# Designing a nanobody against a SnoaL-like domain

How do you grip a surface where charged and oily side chains sit side by side? Each polar group that a binder covers gives up water and needs a new partner, while the hydrocarbon next door wants a close fit. That is the problem posed by this SnoaL-like domain-containing protein from Alphaproteobacteria, where the site spans a helix and nearby strands.

The target sequence: MAVPTEDEIRHFLHEQIELWNAGKREEQTALYRRFAAKELVIEYVGQPVGDGWRTFEHMWDTFGGKVRVEVDLMLVNGSEGACHHRNLRLASGVVNPSIETYRFEEGRLFIRYFYVPTPVQ

The starting nanobody (VHH): QVQLVESGGGLVQAGGSLTLSCVASGRTSNIYTMGWFRQAPGKEREFVAAIRWSSGITNYADSVKGRFTISRDDAKNTVYLQMNSLKPEETAVYYCAALVVERRGNIEIFHDYWGQGTQVTVSS

The two are predicted to dock like this:
């Protein structure tokens, strides 16, 4: 895929949350493969960067259906985006904030998750 | 800028059914999500169900899947919660919530709005 336009990035950012909250794993995976066909990088800031697709699958395996994401703020500028989310753990009601940045290149997606210094398990 | 008014609460016996509704008024053109939360006495408010306004895609708390159905009437700016097979532990105040997006150039800001709540009491 060519470098996404700002509108395509906005669509990605909205759609990925909707699919996550709906538990639509296969559909969200397809969305990510469309934007990250060549490479997916997911960094939890302060932790080593591993394989992006393994991280993606681990997030689903661990938190899929157990965490609802509420959007507070979404910004798109050129080929980059930034979001502020509230991540609600459904069983406990605990809410954890995150800030996420997204950088899109041709077929490549680089995501950085910023959260409290002590990682939420 | 958005007002939410719930209705349909009341007393129902365990195993019974009840339909809640919530009407949004005011600046409703940018509703992103509407949904329901509930709060029992002495407990934290918990998520029940939500519907993404543009797509109609729904999501539910595990405790209510298969028994509760959220739906919308786009023309009336109304969301419904059909509650079947009600259990006494579902006694709570049910709150309608809406997430409304404000767009300023390259930024989208999301605002929460809440109704006053409607009491649902499920007797054993």
């Amino acid at each position: 895929m060519a470098v996404p336009t700002e509108d395509e990035i906005r669509h990605f950012l909205h759609e990925q949350i909707e699919l996550w909250n709906a538990g639509k794993r296969e559909e969200q995976t397809a969305l990510y493969r469309r934007f990250a066909a060549k490479e997916l990088v997911i960094e939890y800031v302060g932790q080593p960067v591993g394989d992006g697709w393994r991280t993606f699958e681990h997030m689903w395996d661990t938190f899929g259906g157990k965490v609802r994401v509420e959007v507070d703020l979404m910004l798109v500028n050129g080929s980059e985006g930034a979001c502020h989310h509230r991540n609600l753990r459904l069983a406990s009601g605990v809410v954890n904030p995150s800030i996420e940045t997204y950088r899109f290149e041709e077929g490549r997606l680089f995501i950085r998750y910023f959260y409290v210094p002590t990682p939420v398990q | 800028q958005v007002q939410l008014v719930e209705s349909g609460g009341g007393l129902v016996q365990a195993g019974g059914s009840l339909t809640l509704s919530c009407v949004a008024s005011g600046r409703t053109s940018n509703i992103y999500t509407m949904g329901w939360f509930r709060q029992a006495p002495g407990k934290e408010r918990e998520f029940v169900a939500a519907i993404r306004w543009s797509s109609g895609i729904t999501n539910y708390a595990d405790s209510v899947k298969g028994r509760f159905t959220i739906s919308r009437d786009d023309a009336k700016n109304t969301v419904y919660l059909q509650m079947n097979s009600l259990k006494p532990e579902e006694t709570a105040v049910y709150y309608c919530a809406a997430l409304v997006v404000e767009r300023r150039g390259n930024i989208e800001i999301f605002h929460d709005y809440w109704g006053q709540g409607t009491q649902v009491t499920v007797s054993s």

All structures and binding effects here are model predictions, and none is an experimental finding. Numbering runs sequentially along each chain, without an antibody numbering scheme.

At the start, the binder's CDR1 loop meets target H14, CDR2 gathers around target E18, and CDR3 pairs backbone to backbone with target D72, M74 and V76. Every swap is in the binder, and each mutant is compared with the parent, the best design so far.

## The helix and the strand edge

Are A50E and R52H, together in CDR2, likely to harm binding? Yes, they are predicted to. E50 forms a salt bridge with target R68, which alanine only grazed. But H52 rests against target E18 without arginine's salt bridge, and binder Y32 loses its hydrogen bond to target H14. The new charge pair apparently fails to cover the losses.

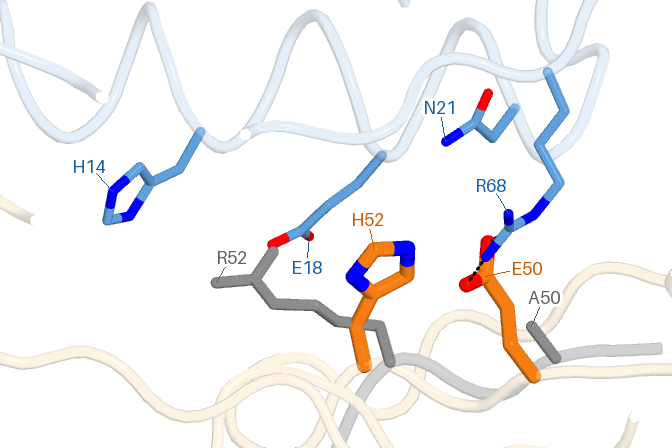
A50E and R52H near target H14, E18, N21 and R68, with old side chains gray, new ones orange and target residues blue. Dashes in these pictures mark polar contacts in a single prediction; the discussion ignores those that don't recur across predictions.

Is binding preserved with E108D and I109V in CDR3? No, predicted binding falls sharply, and the model cannot place the mutant reliably. In the parent, E108 hydrogen-bonds to target H14 and pairs with the backbone of target M74, while I109 lies against target L73. Each swap removes just one carbon, so reach may matter here, though we cannot say for which residue.

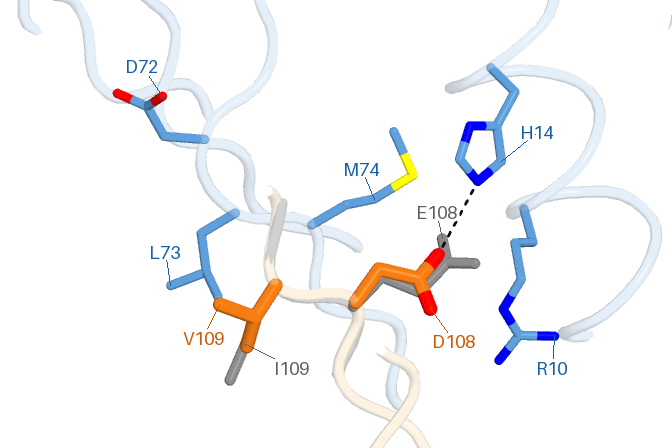
E108D and I109V with target H14, L73 and M74.

Would Y32F in CDR1 be a gain or a loss? A predicted loss. The ring still leans on target H14, but the hydrogen bond goes with the hydroxyl, and binder F110 slips off target H14 and L73. This lone swap suggests that the hydroxyl helps seat the surrounding interface.

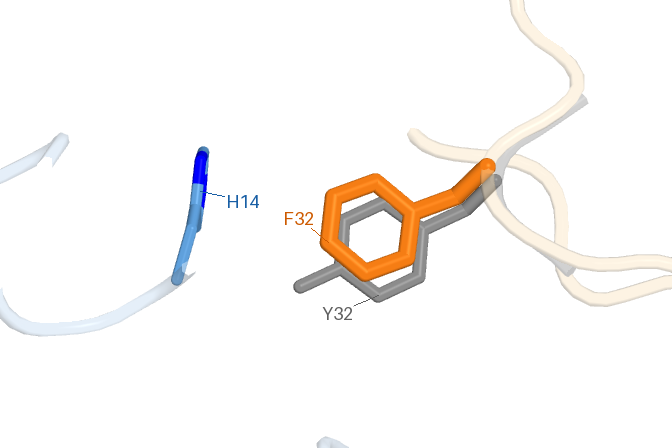
Y32F beside target H14.

Is the CDR3 pair I109V and F110I likely to be harmful? Yes, severely so in the prediction, which settles on no trustworthy arrangement. The parent's F110 spreads across target H14, V71, D72 and L73, and pairs with the D72 backbone. A branched isoleucine may be a poor substitute for a flat ring, but I109V, which shortens a contact with target L73, could also be responsible.

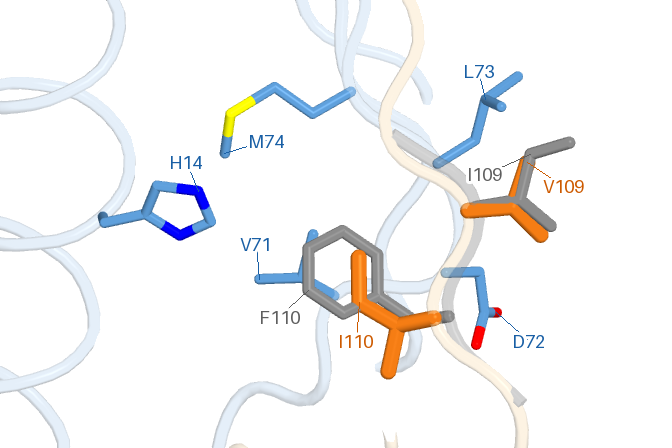
I109V and F110I with target H14, V71, D72 and L73.

## Around the target's E18

Does binding survive I57L and N59S in CDR2? It is predicted to improve. L57 keeps isoleucine's contact with target E18 and also reaches A22, a small nonpolar partner that suits leucine. S59 gives up touching target N21 but keeps the hydrogen bond to R68. Either swap may be responsible, and both pass into the new parent.

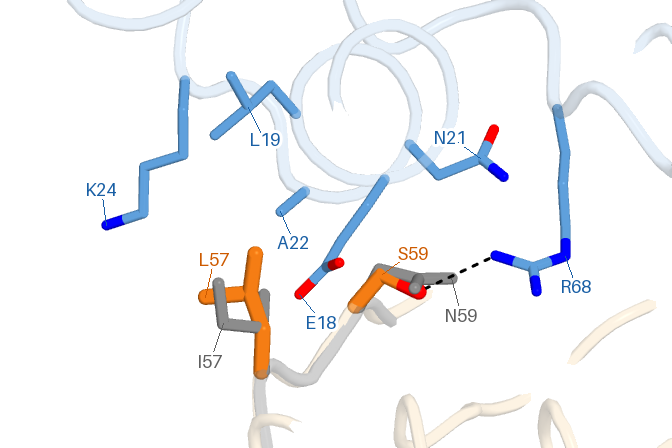
I57L and N59S with target E18, N21, A22 and R68.

Would Y32R help or hurt? The prediction is that it hurts. R32 hydrogen-bonds to target H14, as tyrosine did, and adds a bond to its backbone and a salt bridge with target E18. Meanwhile, binder S55 loses its hydrogen bond to E18. Perhaps arginine competes for a carboxylate that is already well served, so extra contacts need not mean a better design.

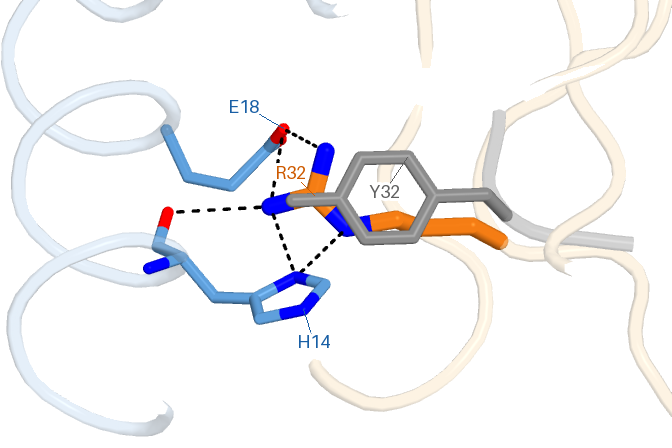
Y32R with target H14 and E18.

Are R52M and F110V likely to damage binding? Yes, the predicted damage is large, and the mutant's position on the target is uncertain. Methionine cannot supply R52's salt bridge with target E18, and valine offers far less surface than F110 does to target H14, V71 and D72. With separate patches altered, the blame cannot be divided.

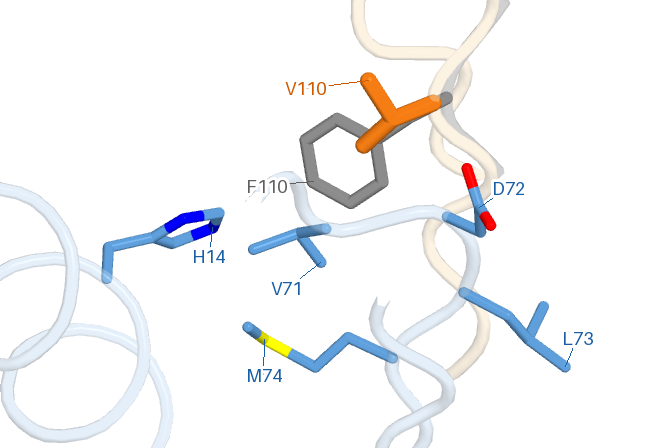
F110V with target H14, V71 and D72.

Is binding maintained with S55N in CDR2? No, it is predicted to weaken. Serine hydrogen-bonds to target E18, whereas asparagine merely brushes target E15, and binder R52 loses its salt bridge with E18 as well. A short hydroxyl seems to fit around this carboxylate better than a longer amide.

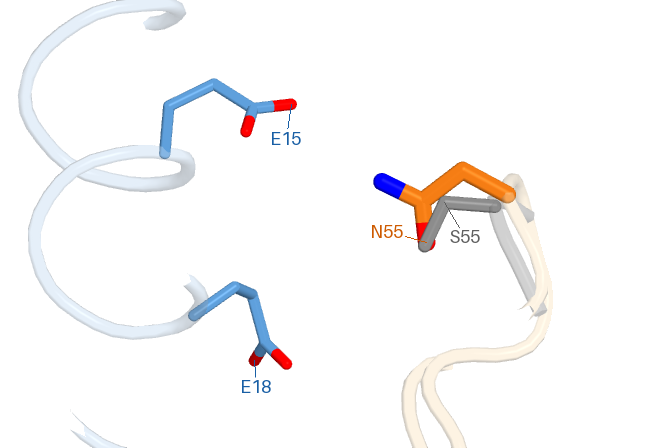
S55N with target E15 and E18.

## Along CDR3

Would N106L with D112F be a gain or a loss? A computed loss. L106 retains the backbone pairing with target V76 and adds contact with N77. F112 removes an acid from beside target D72, but forfeits the salt bridge with target R86 and makes little contact in return. That bridge may be worth the nearby repulsion, although the swaps are not tested separately.

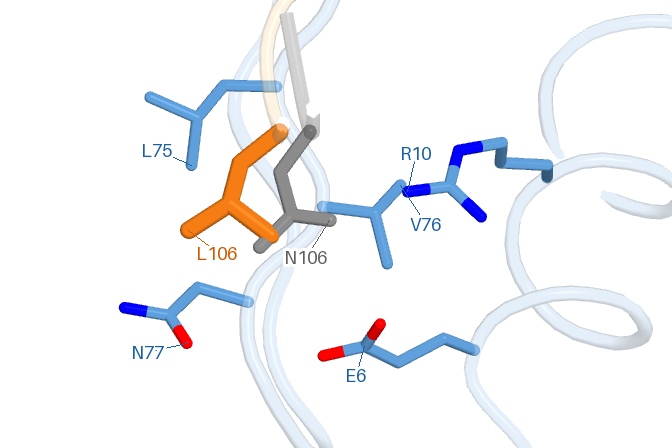
N106L with target V76 and N77.

Should we expect harm from R103S and N106F? Yes, predicted binding is poorer. S103 removes a positive charge near target R10 and makes no lasting contact, while F106 keeps the backbone pairing with target V76 and gains nothing through its ring. Relieving repulsion ought to help, so these contacts leave the result unexplained.

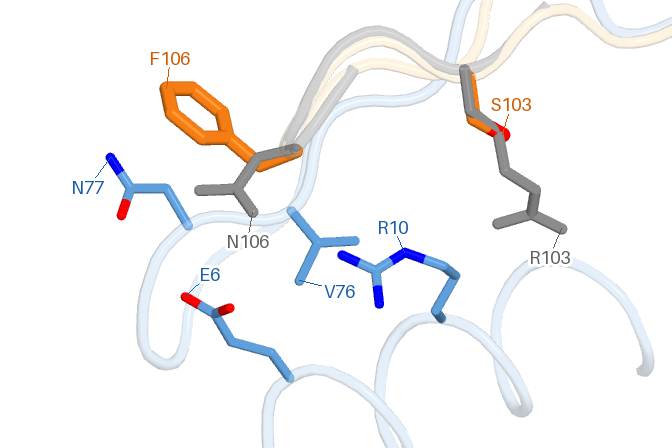
R103S and N106F with target R10 and V76.

Is binding preserved with N106Y and F110W? No, it is predicted to drop steeply, with no dependable model of the complex. The parent pairs these positions with the backbones of target V76 and D72. Because a ring at 106 kept that pairing in the previous mutant, suspicion falls on tryptophan's bulk at 110, though this remains an inference.

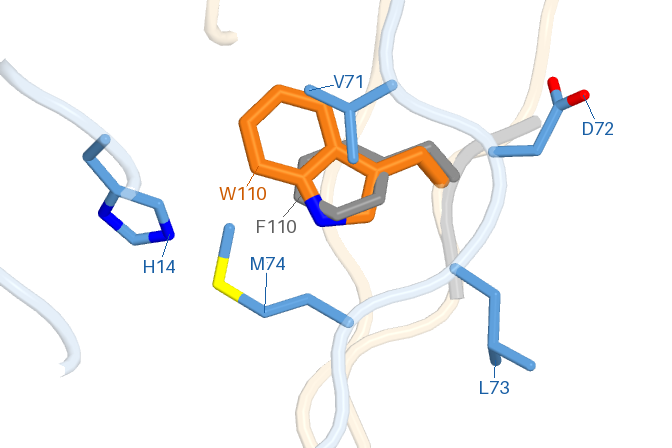
F110W with target H14, V71 and D72.

Would R103L and E108Q strengthen binding or weaken it? They are predicted to weaken it greatly, leaving the binding geometry unresolved. Leucine removes the like charge near target R10, while glutamine neutralizes the glutamate that hydrogen-bonds to target H14. A carboxylate may suit that histidine better than an amide, but R103L could contribute too.

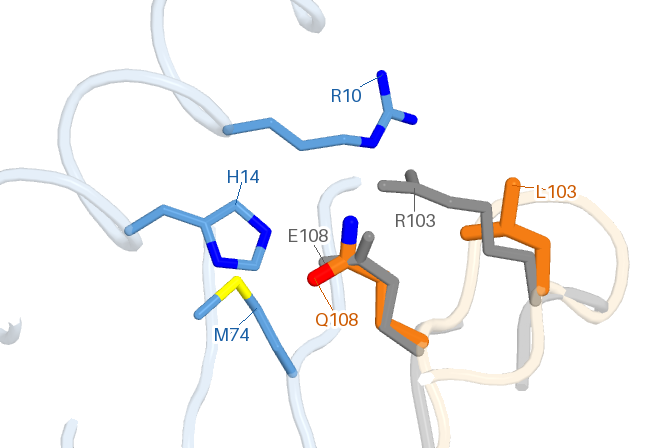
R103L and E108Q, laid onto the parent's pose, with target R10, H14 and M74.

Are E108D and H111R likely to be harmful? Yes, the model expects weaker binding. D108 keeps both the hydrogen bond to target H14 and the backbone pairing with target M74, and residue 111 has no stable contact before or after. The contacts offer no clear cause. They do show that aspartate can reach H14, which casts suspicion on I109V in the earlier pair.

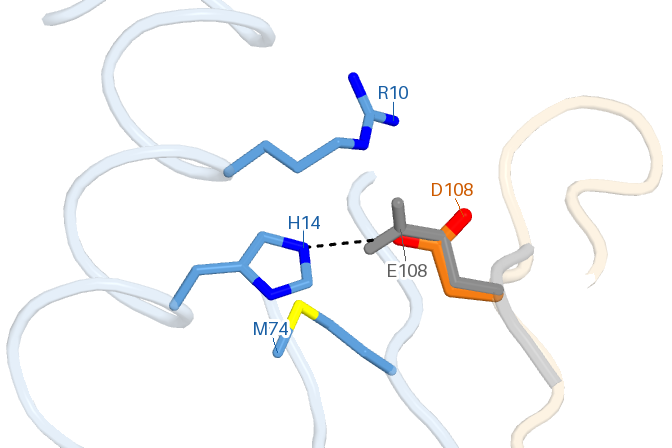
E108D with target R10, H14 and M74.

Does binding hold up with Y32S in CDR1 and D112W in CDR3? No, it is predicted to be much reduced. S32 loses tyrosine's hold on target H14, and W112 trades the salt bridge with target R86 for contact with E70. Binder R52 switches from target E18 to E15, and S55 loses its bond to E18, suggesting that the disturbance spreads into CDR2.

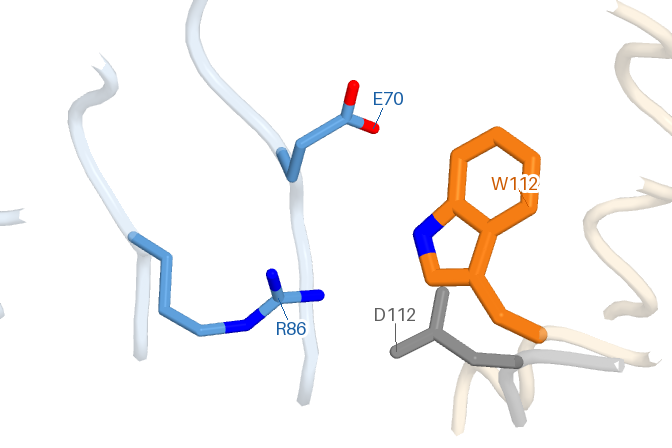
D112W with target E70 and R86.

## The target strand from E70 to M74

Would L99V in CDR3 be a gain or a loss? A predicted gain. Leucine only skims target E70, V71 and R86, and valine skims E70 alone. Binder D112 also no longer sits close to the like-charged target D72. Less crowding or less repulsion might help, but the contacts say little. V99 joins the parent.

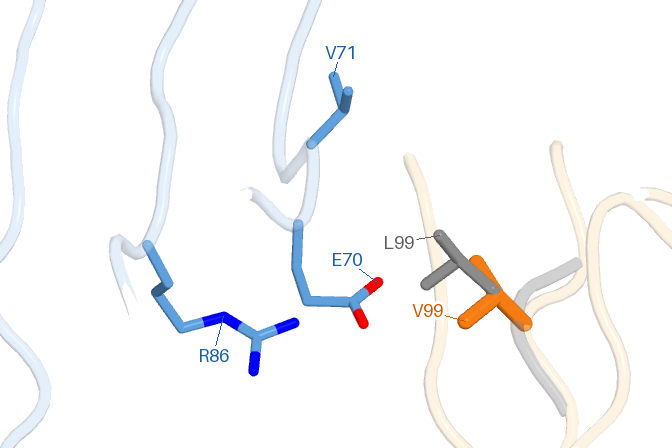
L99V with target E70, V71 and R86.

Are I107V and F110Y likely to impair binding? Yes, the predicted penalty is large. V107 still touches target L73 and L75. Y110 keeps the backbone pairing with target D72 and hydrogen-bonds to H14, but loses phenylalanine's packing against H14, L73 and M74, while binder Y32 loses its own bond to H14. The added hydroxyl may disrupt this cluster, although I107V is not cleared.

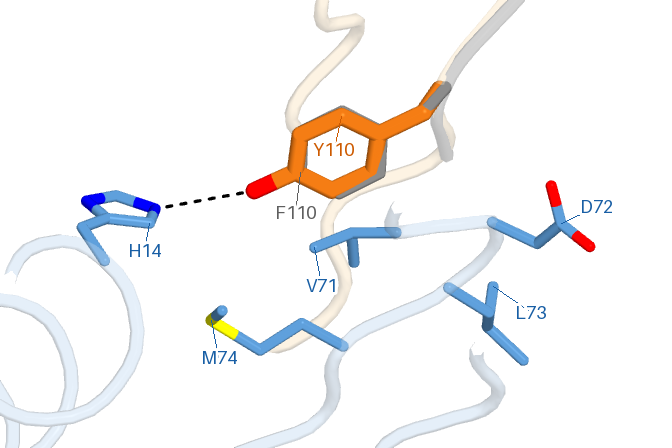
F110Y with target H14, V71, D72, L73 and M74.

Is binding preserved with R52S and V99K? Preserved and improved, the model predicts. Where valine hardly reached target E70, K99 lies along E70 and V71, forms a salt bridge with E70 and hydrogen-bonds to the V71 backbone. Its long chain and charged tip seem well matched to this spot, despite target R86 nearby. S52 replaces arginine's salt bridge to target E18 with a hydrogen bond, so a positive charge there appears dispensable. Both swaps are carried forward and share the credit.

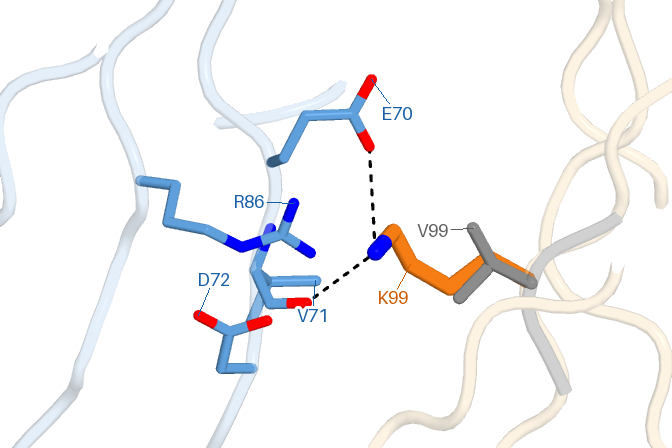
V99K with target E70, V71, D72 and R86.

Would K99H with E108I be a gain or a loss? A large predicted loss. H99 keeps the bond to the backbone of target V71, but offers target E70 a hydrogen bond in place of a salt bridge. I108 keeps the backbone pairing with target M74, yet cannot hydrogen-bond to target H14, and binder Y32 loses its bond to H14 too. Weakened polar contacts at either place could explain the result.

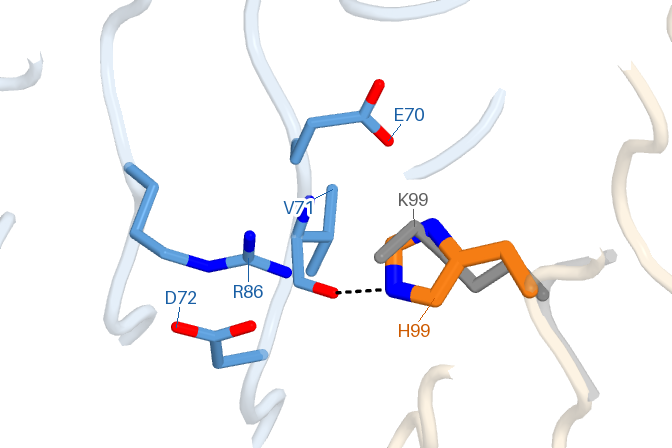
K99H with target E70, V71, D72 and R86.

## The whole interface

The best design carries R52S, I57L, N59S and L99K, the last reached by way of valine. It is predicted to bind far better than the start, and its interface is modelled with confidence.

Its sequence: QVQLVESGGGLVQAGGSLTLSCVASGRTSNIYTMGWFRQAPGKEREFVAAISWSSGLTSYADSVKGRFTISRDDAKNTVYLQMNSLKPEETAVYYCAAKVVERRGNIEIFHDYWGQGTQVTVSS

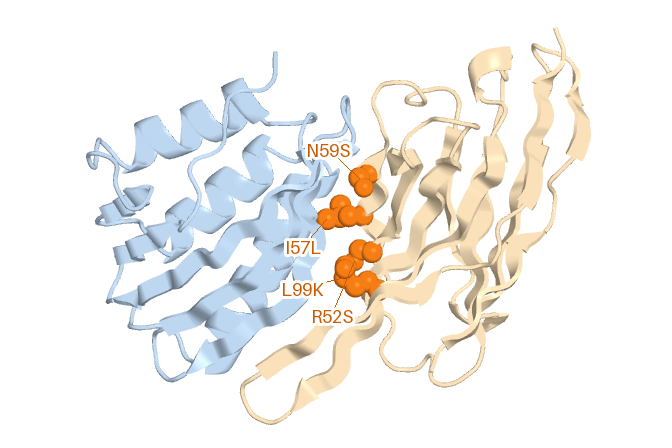
The final complex, with the target pale blue, the binder pale orange and the side chains that differ from the start as orange spheres.

So what does this target want? Along its strand edge, the predictions favor CDR3 backbone pairing through binder N106, E108 and F110, with nonpolar I107 against target L75. They favor phenylalanine at 110 and isoleucine at 109: every mutant changing either fares far worse, though always with a second swap present.

On the helix, they favor tyrosine at 32 and glutamate at 108 as hydrogen-bond partners for target H14. Target E18 is well served by small hydroxyls at binder 52 and 55, with L57 reaching target A22. Binder S59 and framework F47 attend to target R68, while K99 and D112 supply opposite charges for target E70 and R86.

The predictions argue against shrinking, enlarging or adding polarity to the ring at 110, against large hydrophobic replacements for D112, and against new contacts that come at the expense of the hydrogen bonds around target H14 and E18.